Client: The target is an amidohydrolase family protein from Enterocloster clostridioformis: MNITTACHCSGGQGLDDCLTAGIDCLEHVYYITQPQVERVKKEDRWVVYTPSYALNDQLLFKFSPHDREGSLREKEIICKCLSGAIEGGLKFGIGTDGLHQGLAQEACYISGLGAKNRDVLAGITINAARICGADKSTGSIAEGKAADFAVLEGNPLDDIEALKKVTSVIQDGTIIF

The starting antibody Fv, numbered sequentially along each chain, is: VH: QVQLVQSGAEVKKPGSSVKVSCKASGGTSNYHVSSWVRQAPGQGLEWMGWILTAYDLDNYAQKFQGRVIITADESSNTAYMELNSLKSEDTAVYYCAKTMPYFLFYPYDDDDDDIVIWGQGTMVTVSS VL: DIVLTQTPLSLPVSLGDQASISCRSSQSLLYYGGFDSLHWYLQKPGQSPKLLIYKGSNRASGVPDRFSGSGSGTDFTLKISRVEAEDLGVYFCSQNYIFSPATFGAGTKLELK

The two are predicted to dock like this:
């Protein structure tokens, strides 16, 4: 998909303003309300989920100005908002927003929020990421970008955690590990 | 420009309740927090609680938990604060305010001129 | 609860003086994205508080440029470069993160000598 504009749109009035301005892709959407989900859906816009800042407790506590109880209350609201967006069937990509955890962990968070594994796998490809998988017993293959592959132990359609179990990396047809 | 207009002064007896209204004269966003703050004579400001209807959230200061109820009627653009079981130490000016919610991932434009709007205050006197 | 300690509690000045008010927080107020959730208000006698500075250093609309906020984390300062008669009153710092109790400093009374 060719996205010409993107905006960091956590929620609230800022998200409404991004939509009114015609922004093609809405990033983060941590506090998206159900009326906003309906609007994004009707206007056929994209979202990019970047859940690690909120759902990884170590990162959440590092960046929160408050005690852990307040941070966990905010995590709960973000989880509710993102789950509502996922249930609403928004078109989405999954991104890391520069985090060290990598795309596989982000995908696992979105699966845990209720996205179907097929949709999660499609979501990570919109960020030009291609993941290949194989299980020594059941094997699977997912494509990385530009004919790059990651060989996985397990089938991520059955268990999304398989995305974390890379056994080989293939770049331009050559195993590089 | 948005203004918050509060109901008039009240004199109450101990043990009774008071309900103060706060009407917005223009449109305000449901994304603003409806906050209540009081100020006893000669004293500083004391936060009581808030509601945020866009997310069905509220938060109350522990001191007032169980005695204060904050509500909003969106059709009339009016917020309410009800304080029960009044004591003489509840004598204060009660303010409503529309404030920005400072979530971890701030969702508002930095150039928003409507960051905080205060009502004129409502004097509540509790005396036997 | 986050405690905000203001100093001084009373600040006598002459018109035209520079004034400086300190607010210290019991814990960091640094907001994700580089802002602090620390705000400054002026309350004139008989009036409600009015916002002067939000998020540490941003002047609210209509606030003259003689007002400036500085600091980050736990230590914040409000400065008035040249005090005018309309600046007299009580100054409060305040903090508010959505799920912590909002708190205020005790106030600093700016008054004529």
């Amino acid at each position: 998909m060719n996205i010409t504009t993107a905006c960091h749109c956590s929620g609230g009035q800022g998200l409404d303003d991004c939509l009114t301005a015609g922004i093609d892709c809405l990033e983060h959407v941590y506090y998206i309300t159900q009326p906003q989900v309906e609007r994004v859906k009707k206007e056929d816009r994209w979202v990019v989920y970047t859940p690690s800042y909120a759902l990884n407790d170590q990162l959440l506590f590092k960046f929160s100005p408050h005690d852990r109880e307040g941070s966990l209350r905010e995590k709960e609201i973000i989880c509710k908002c993102l789950s509502g967006a996922i249930e609403g069937g928004l078109k989405f990509g999954i991104g890391t927003d520069g985090l060290h955890q990598g795309l596989a962990q982000e995908a696992c968070y979105i699966s845990g929020l209720g996205a179907k594994n097929r949709d999660v796998l499609a979501g990570i490809t919109i960020n030009a990421a291609r993941i290949c998988g194989a299980d020594k017993s059941t094997g699977s293959i997912a494509e990385g970008k530009a004919a790059d592959f990651a060989v996985l132990e397990g089938n991520p359609l059955d268990d999304i955690e398989a995305l974390k179990k890379v056994t080989s990396v293939i770049q331009d047809g050559t195993i590089i590990f | 420009q948005v203004q918050l207009v509060q109901s008039g002064a009240e004199v109450k007896k101990p043990g009774s309740s008071v309900k103060v209204s706060c009407k917005a004269s223009g449109g305000t966003s449901n994304y603003h927090v409806s906050s209540w703050v009081r100020q006893a004579p000669g004293q500083g400001l004391e936060w009581m609680g808030w509601i945020l209807t866009a997310y069905d959230l509220d938060n109350y200061a522990q001191k007032f938990q169980g005695r204060v109820i904050i509500t909003a009627d969106e059709s009339s653009n009016t917020a309410y604060m009800e304080l029960n079981s009044l004591k003489s130490e509840d004598t204060a000016v009660y303010y409503c305010a529309k404030t920005m919610p400072y979530f971890l991932f701030y969702p508002y434009d930095d150039d928003d001129d409507d960051i905080v709007i205060w009502g004129q205050g409502t004097m509540v006197t509790v005396s036997s | 609860d986050i405690v905000l300690t203001q100093t001084p509690l009373s600040l006598p000045v002459s018109l035209g003086d520079q004034a400086s008010i300190s607010c210290r927080s019991s814990q960091s107020l640094l907001y994700y994205g580089g802002f602090d959730s620390l705000h400054w208000y002026l309350q004139k006698p008989g009036q409600s508080p009015k916002l002067l500075i939000y998020k540490g250093s941003n002047r609210a609309s209509g606030v003259p440029d003689r007002f400036s906020g500085s600091g980050s984390g736990t230590d914040f300062t409000l400065k008035i470069s040249r005090v005018e008669a309309e600046d007299l009153g009580v100054y409060f710092c305040s903090q508010n993160y959505i799920f912590s109790p909002a708190t205020f400093g005790a106030g600093t009374k700016l008054e004529l000598k």

Consultant: All structures and binding changes discussed here are a computational model's predictions, not experimental observations.

Client: What does VH T99R do?

Consultant: The modelled interaction gets stronger, and this variant becomes the working design. Neither residue at this CDR-H3 position keeps contact with the target. Elsewhere, VH Y31 gains packing against target Q36, and VL Y32 forms a backbone hydrogen bond with target F63. Any benefit is probably indirect.

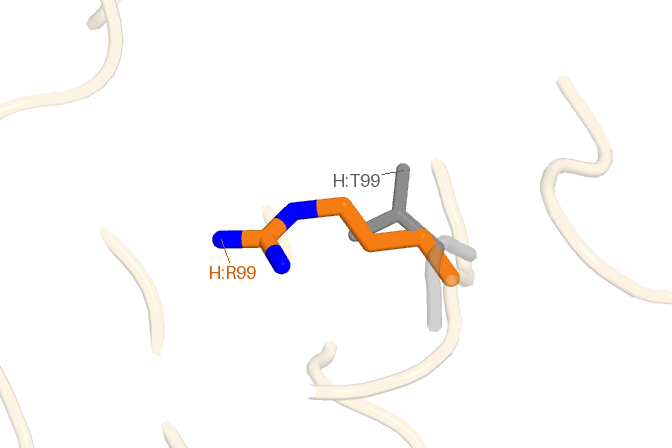
VH T99R, with no target residue near enough to draw; close-ups show old side chains in gray, new ones in orange and target residues in blue. Only one of the repeated predictions is pictured each time, with dashes for its possible hydrogen bonds; the discussion ignores those that don't recur across predictions.

Client: What about VH Y31H, F103K and Y106M together?

Consultant: Predicted affinity is far lower, and the binder cannot be placed reliably. VH Y31, in CDR-H1, normally lies against target G12, Q13, D16 and Q36, hydrogen-bonding to the last two. In CDR-H3, VH F103 and Y106 both touch the target's own Y31. Losing these rings plausibly strips away packing, but no single edit can be blamed.

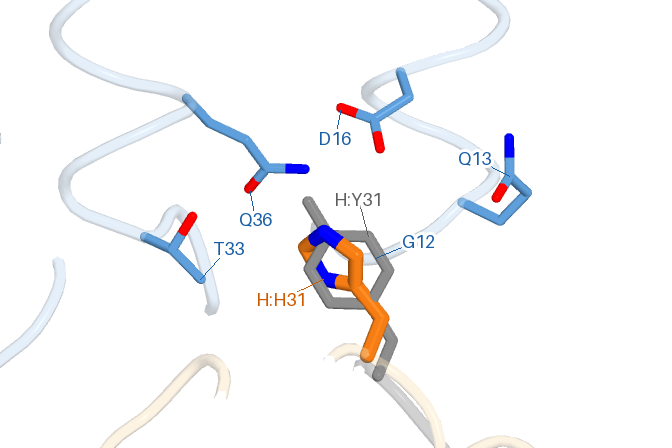
VH Y31H beside target G12, Q13, D16, T33 and Q36.

Client: And VH F103I, Y106L and P107A?

Consultant: The modelled interaction gets weaker. VH I103 still touches target Y31 and E74, but L106 exchanges target G12 and Y31 for S10, keeping G11. A107 loses proline's glancing contact with target S10. VH F105 also loses its backbone hydrogen bond to target Y31, while VH D109 gains bonds to target S10. Smaller aliphatic side chains may cover this surface less well than rings.

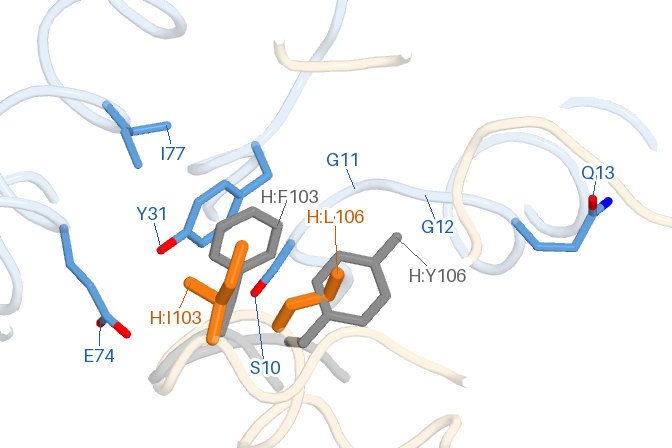
VH Y106L and F103I near target S10, G11, G12, Y31 and E74.

Client: How do VH Y31F and L57W fare with VL I98V?

Consultant: They give much lower predicted affinity and no dependable binding geometry. Phenylalanine lacks the hydroxyl that VH Y31 can offer target D16 and Q36. Tryptophan might crowd the spot where VH L57 meets target I77, and VL I98 only grazes target E74 to begin with. The edits' individual effects remain unresolved.

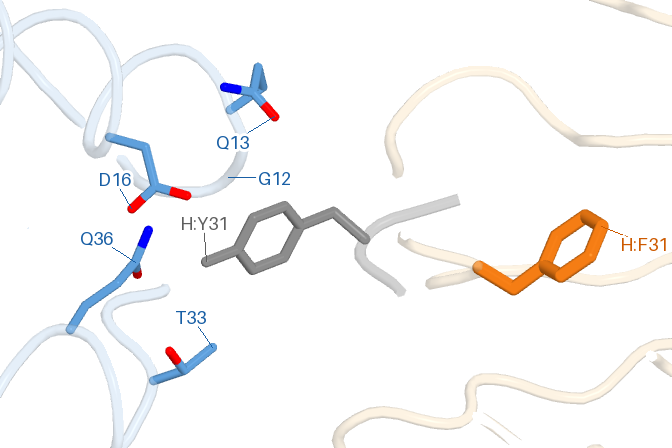
VH Y31F, laid onto the working design's pose, near target G12, Q13, D16 and Q36.

Client: What happens with VH Y55I, L104F and F105I?

Consultant: Predicted affinity is lower. In CDR-H2, VH Y55 hydrogen-bonds to the backbone of target Y31 and rests against Y31, T33 and C81; isoleucine only brushes that patch. VH F104 keeps the backbone bond to target E74 but packs against F63 instead of S64 and E74. VH F105 nestles among target Y30, Y31, Y53, A54 and I78, of which isoleucine retains only A54 and I78. VH Y106 loses its packing too. This aromatic pocket seems to suit a ring.

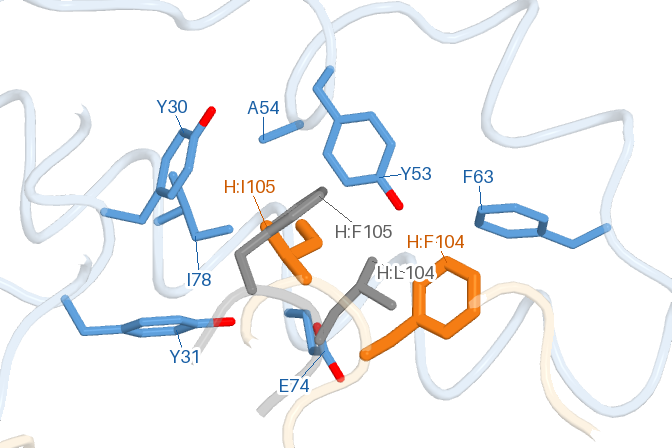
VH F105I and L104F among target Y30, Y31, Y53, A54, F63, E74 and I78.

Client: What does VH Y31N do alone?

Consultant: It makes the modelled interaction weaker. Asparagine touches only target G12, giving up the packing against Q13, D16 and Q36 and both hydrogen bonds. Polarity alone is apparently insufficient: tyrosine offers a broad ring and holds its hydroxyl farther out.

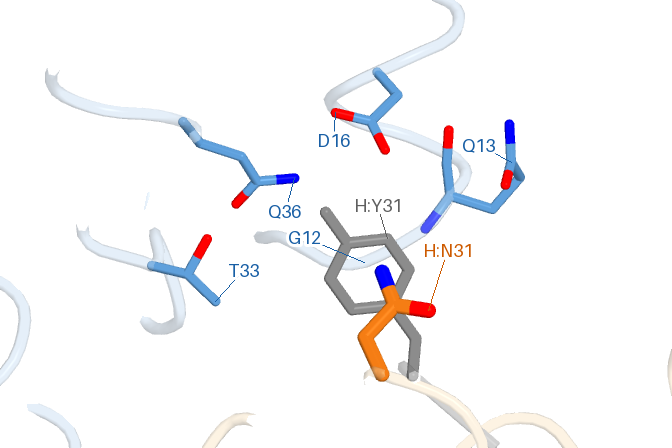
VH Y31N beside target G12, Q13, D16 and Q36.

Client: How about VH L104M and Y106I with VL Y97I?

Consultant: Predicted affinity is about the same, so the working design stays. The pose shifts, however. VH I106 enters the pocket of target Y30, Y31, Y53, A54 and I78, while VH F105 loses its backbone bonds and its contact with Y30. VH Y108 takes over target G12 and Y31. VH M104 lies along target D67, G70, S71 and E74, and VL I97 loses tyrosine's contact with target H66. Neighbors in CDR-H3 appear to compensate for one another.

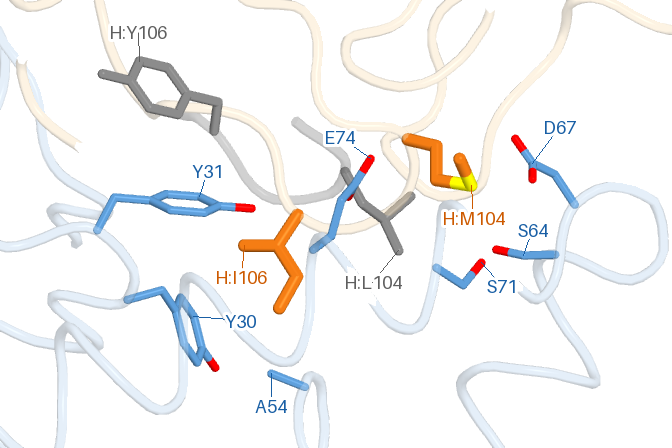
VH Y106I and L104M, with the old binder laid onto the new pose, near target Y30, Y31, A54, D67, S71 and E74.

Client: And VH Y55L, L57F and D109L?

Consultant: With these, the modelled interaction is weaker. VH L55 touches target Y31 and I77 but lacks tyrosine's hydrogen bond and its contacts with T33 and C81. VH F57 leaves target I77 for R73, and VH L109 newly meets target S10. VH F103 and Y106 also lose some packing. The missing hydroxyl at VH 55 may contribute, though that edit is not isolated.

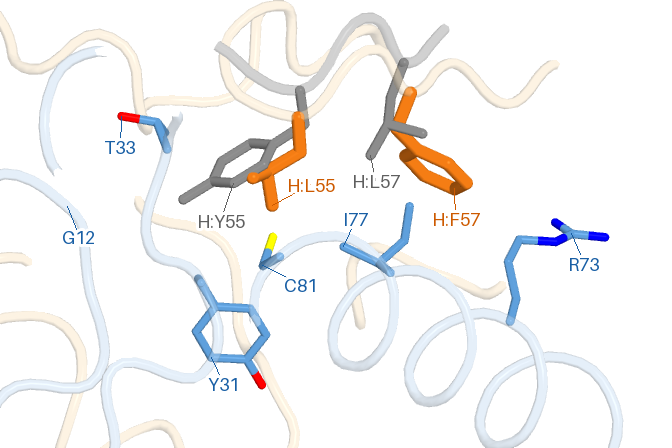
VH Y55L and L57F near target Y31, T33, R73, I77 and C81.

Client: What comes of VH M100Q and Y106W with VL I98R?

Consultant: Predicted affinity is higher, and all three edits join the working design. In CDR-L3, where VL I98 merely skims target E74, arginine forms salt bridges with D67 and E74. It also hydrogen-bonds to target S64 and S71 and the backbones of D67 and G70. VH W106 keeps a ring against target G12 and Y31, while VH 100 makes no lasting contact either way. A long, positive side chain in this acidic patch is the likeliest explanation, although the edits arrive together.

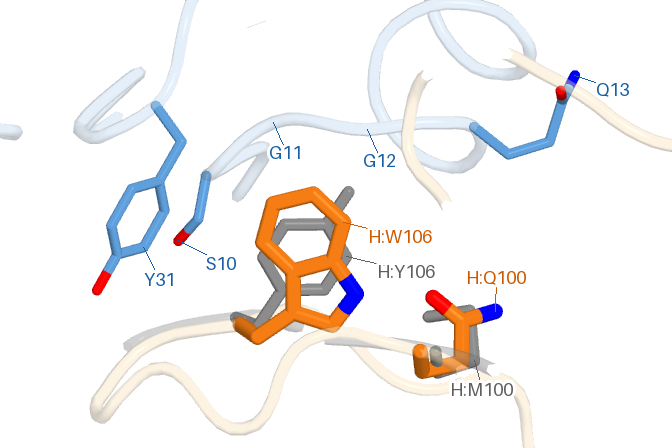
VH Y106W and M100Q, with target S10, G11, G12, Q13 and Y31.

Client: What about VL N96D?

Consultant: The modelled interaction is essentially unchanged, and the edit is not kept. Neither residue holds a contact with the target, which may be why the added charge matters little.

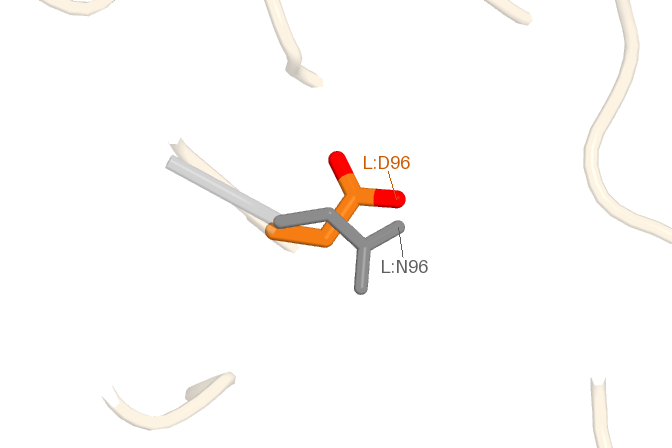
VL N96D, with no target residue near enough to draw.

Client: And VH D58S?

Consultant: Predicted affinity stays about level, so the aspartate remains. It only grazes target R73, and serine makes no persistent contact. These opposite charges seem to contribute little.

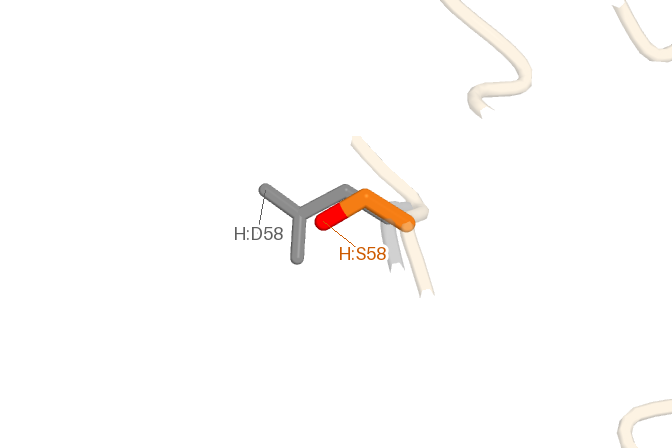
VH D58S, with no target residue near enough to draw.

Client: How do VH Y31K, D56N and F103V fare?

Consultant: The modelled interaction gets far weaker, and the binder's placement is uncertain. Lysine could in principle pair with target D16, but it lacks the flat ring of VH Y31. Valine removes the VH F103 ring from target Y31, E74 and I77, while VH D56 has only a marginal contact with target K80 to lose. The lost rings are plausible causes.

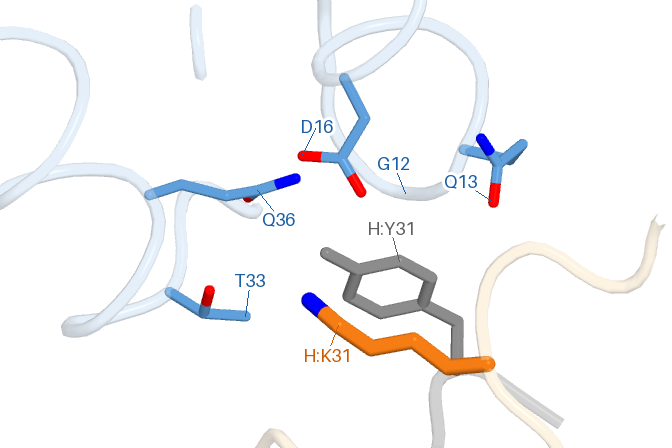
VH Y31K, laid onto the working design's pose, near target G12, Q13, D16 and Q36.

Client: What about VH Y55V and F103V with VL F99V?

Consultant: Predicted affinity is far lower. VH V55 loses the hydrogen bond to target Y31 and the contact with T33. VH V103 and VL V99 both lose target I77, and VH F105 comes away from target Y31. Valine is probably too short to replace these rings around the helix carrying I77.

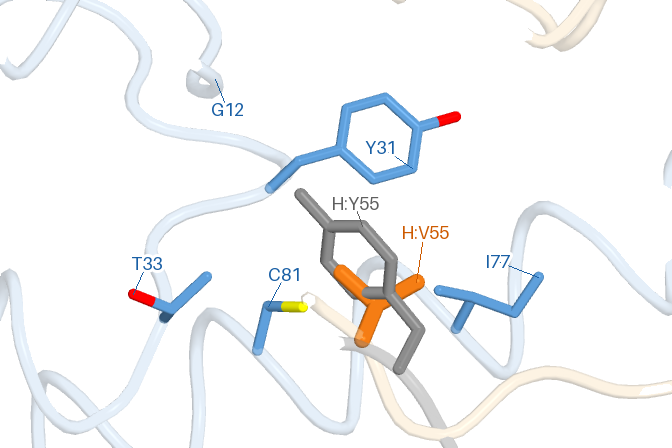
VH Y55V near target Y31, T33, I77 and C81.

Client: And VL S28K, L30F and Y32W?

Consultant: There is no appreciable change in predicted affinity, and these CDR-L1 edits are left out. VL K28 sits more closely against target H66 than serine does, and F30 preserves the backbone bond to H66. VL W32 keeps target F63, adding a backbone bond to it and a contact with I3. The contacts don't explain why this brings no gain.

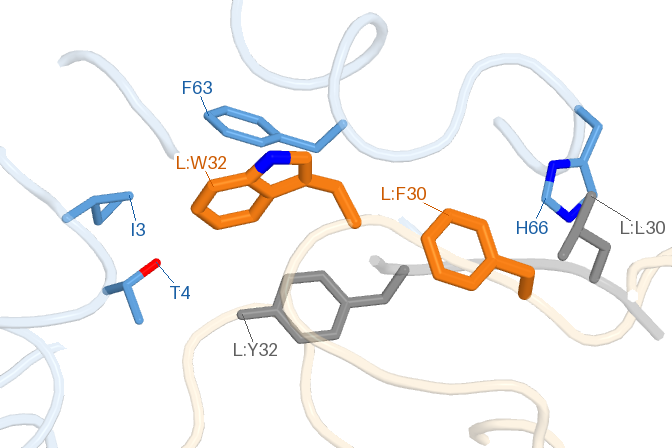
VL Y32W and L30F near target I3, T4, F63 and H66.

Client: Which design is best overall?

Consultant: The one carrying VH T99R, M100Q and Y106W with VL I98R. Its predicted affinity is higher than the starting design's, and its interface is confidently modelled.

Its sequence is: VH: QVQLVQSGAEVKKPGSSVKVSCKASGGTSNYHVSSWVRQAPGQGLEWMGWILTAYDLDNYAQKFQGRVIITADESSNTAYMELNSLKSEDTAVYYCAKRQPYFLFWPYDDDDDDIVIWGQGTMVTVSS VL: DIVLTQTPLSLPVSLGDQASISCRSSQSLLYYGGFDSLHWYLQKPGQSPKLLIYKGSNRASGVPDRFSGSGSGTDFTLKISRVEAEDLGVYFCSQNYRFSPATFGAGTKLELK

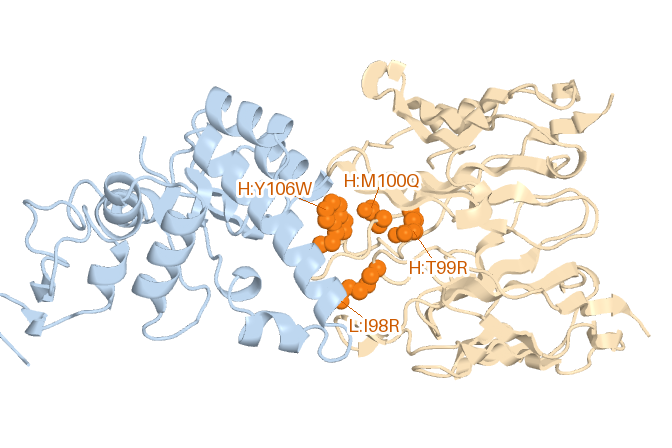
The final complex, with the target pale blue, the binder pale orange and side chains that differ from the start as orange spheres.

Client: What does this target want from a binder?

Consultant: The predictions favor aromatic rings supported by well-placed polar bonds. The clearest case is tyrosine at VH 31, reaching target D16 and Q36. Combined edits also point to tyrosine at VH 55 for the backbone of target Y31, phenylalanine at VH 105 for the pocket around Y30, Y53 and I78, and a large ring at VH 106 over G12 and Y31. Leucine at VH 57 and phenylalanines at VH 103 and VL 99 cover target I77, while the VH 104 backbone bonds to E74.

They also favor arginine at VL 98, facing target D67 and E74, and at VH 99, where it seems to act indirectly. Removing the negative charge at VH 58, adding one at VL 96 or enlarging CDR-L1 side chains offers little. Avoid replacing VH Y31 or shrinking several interface rings at once, even though a shifted CDR-H3 can sometimes absorb a loss.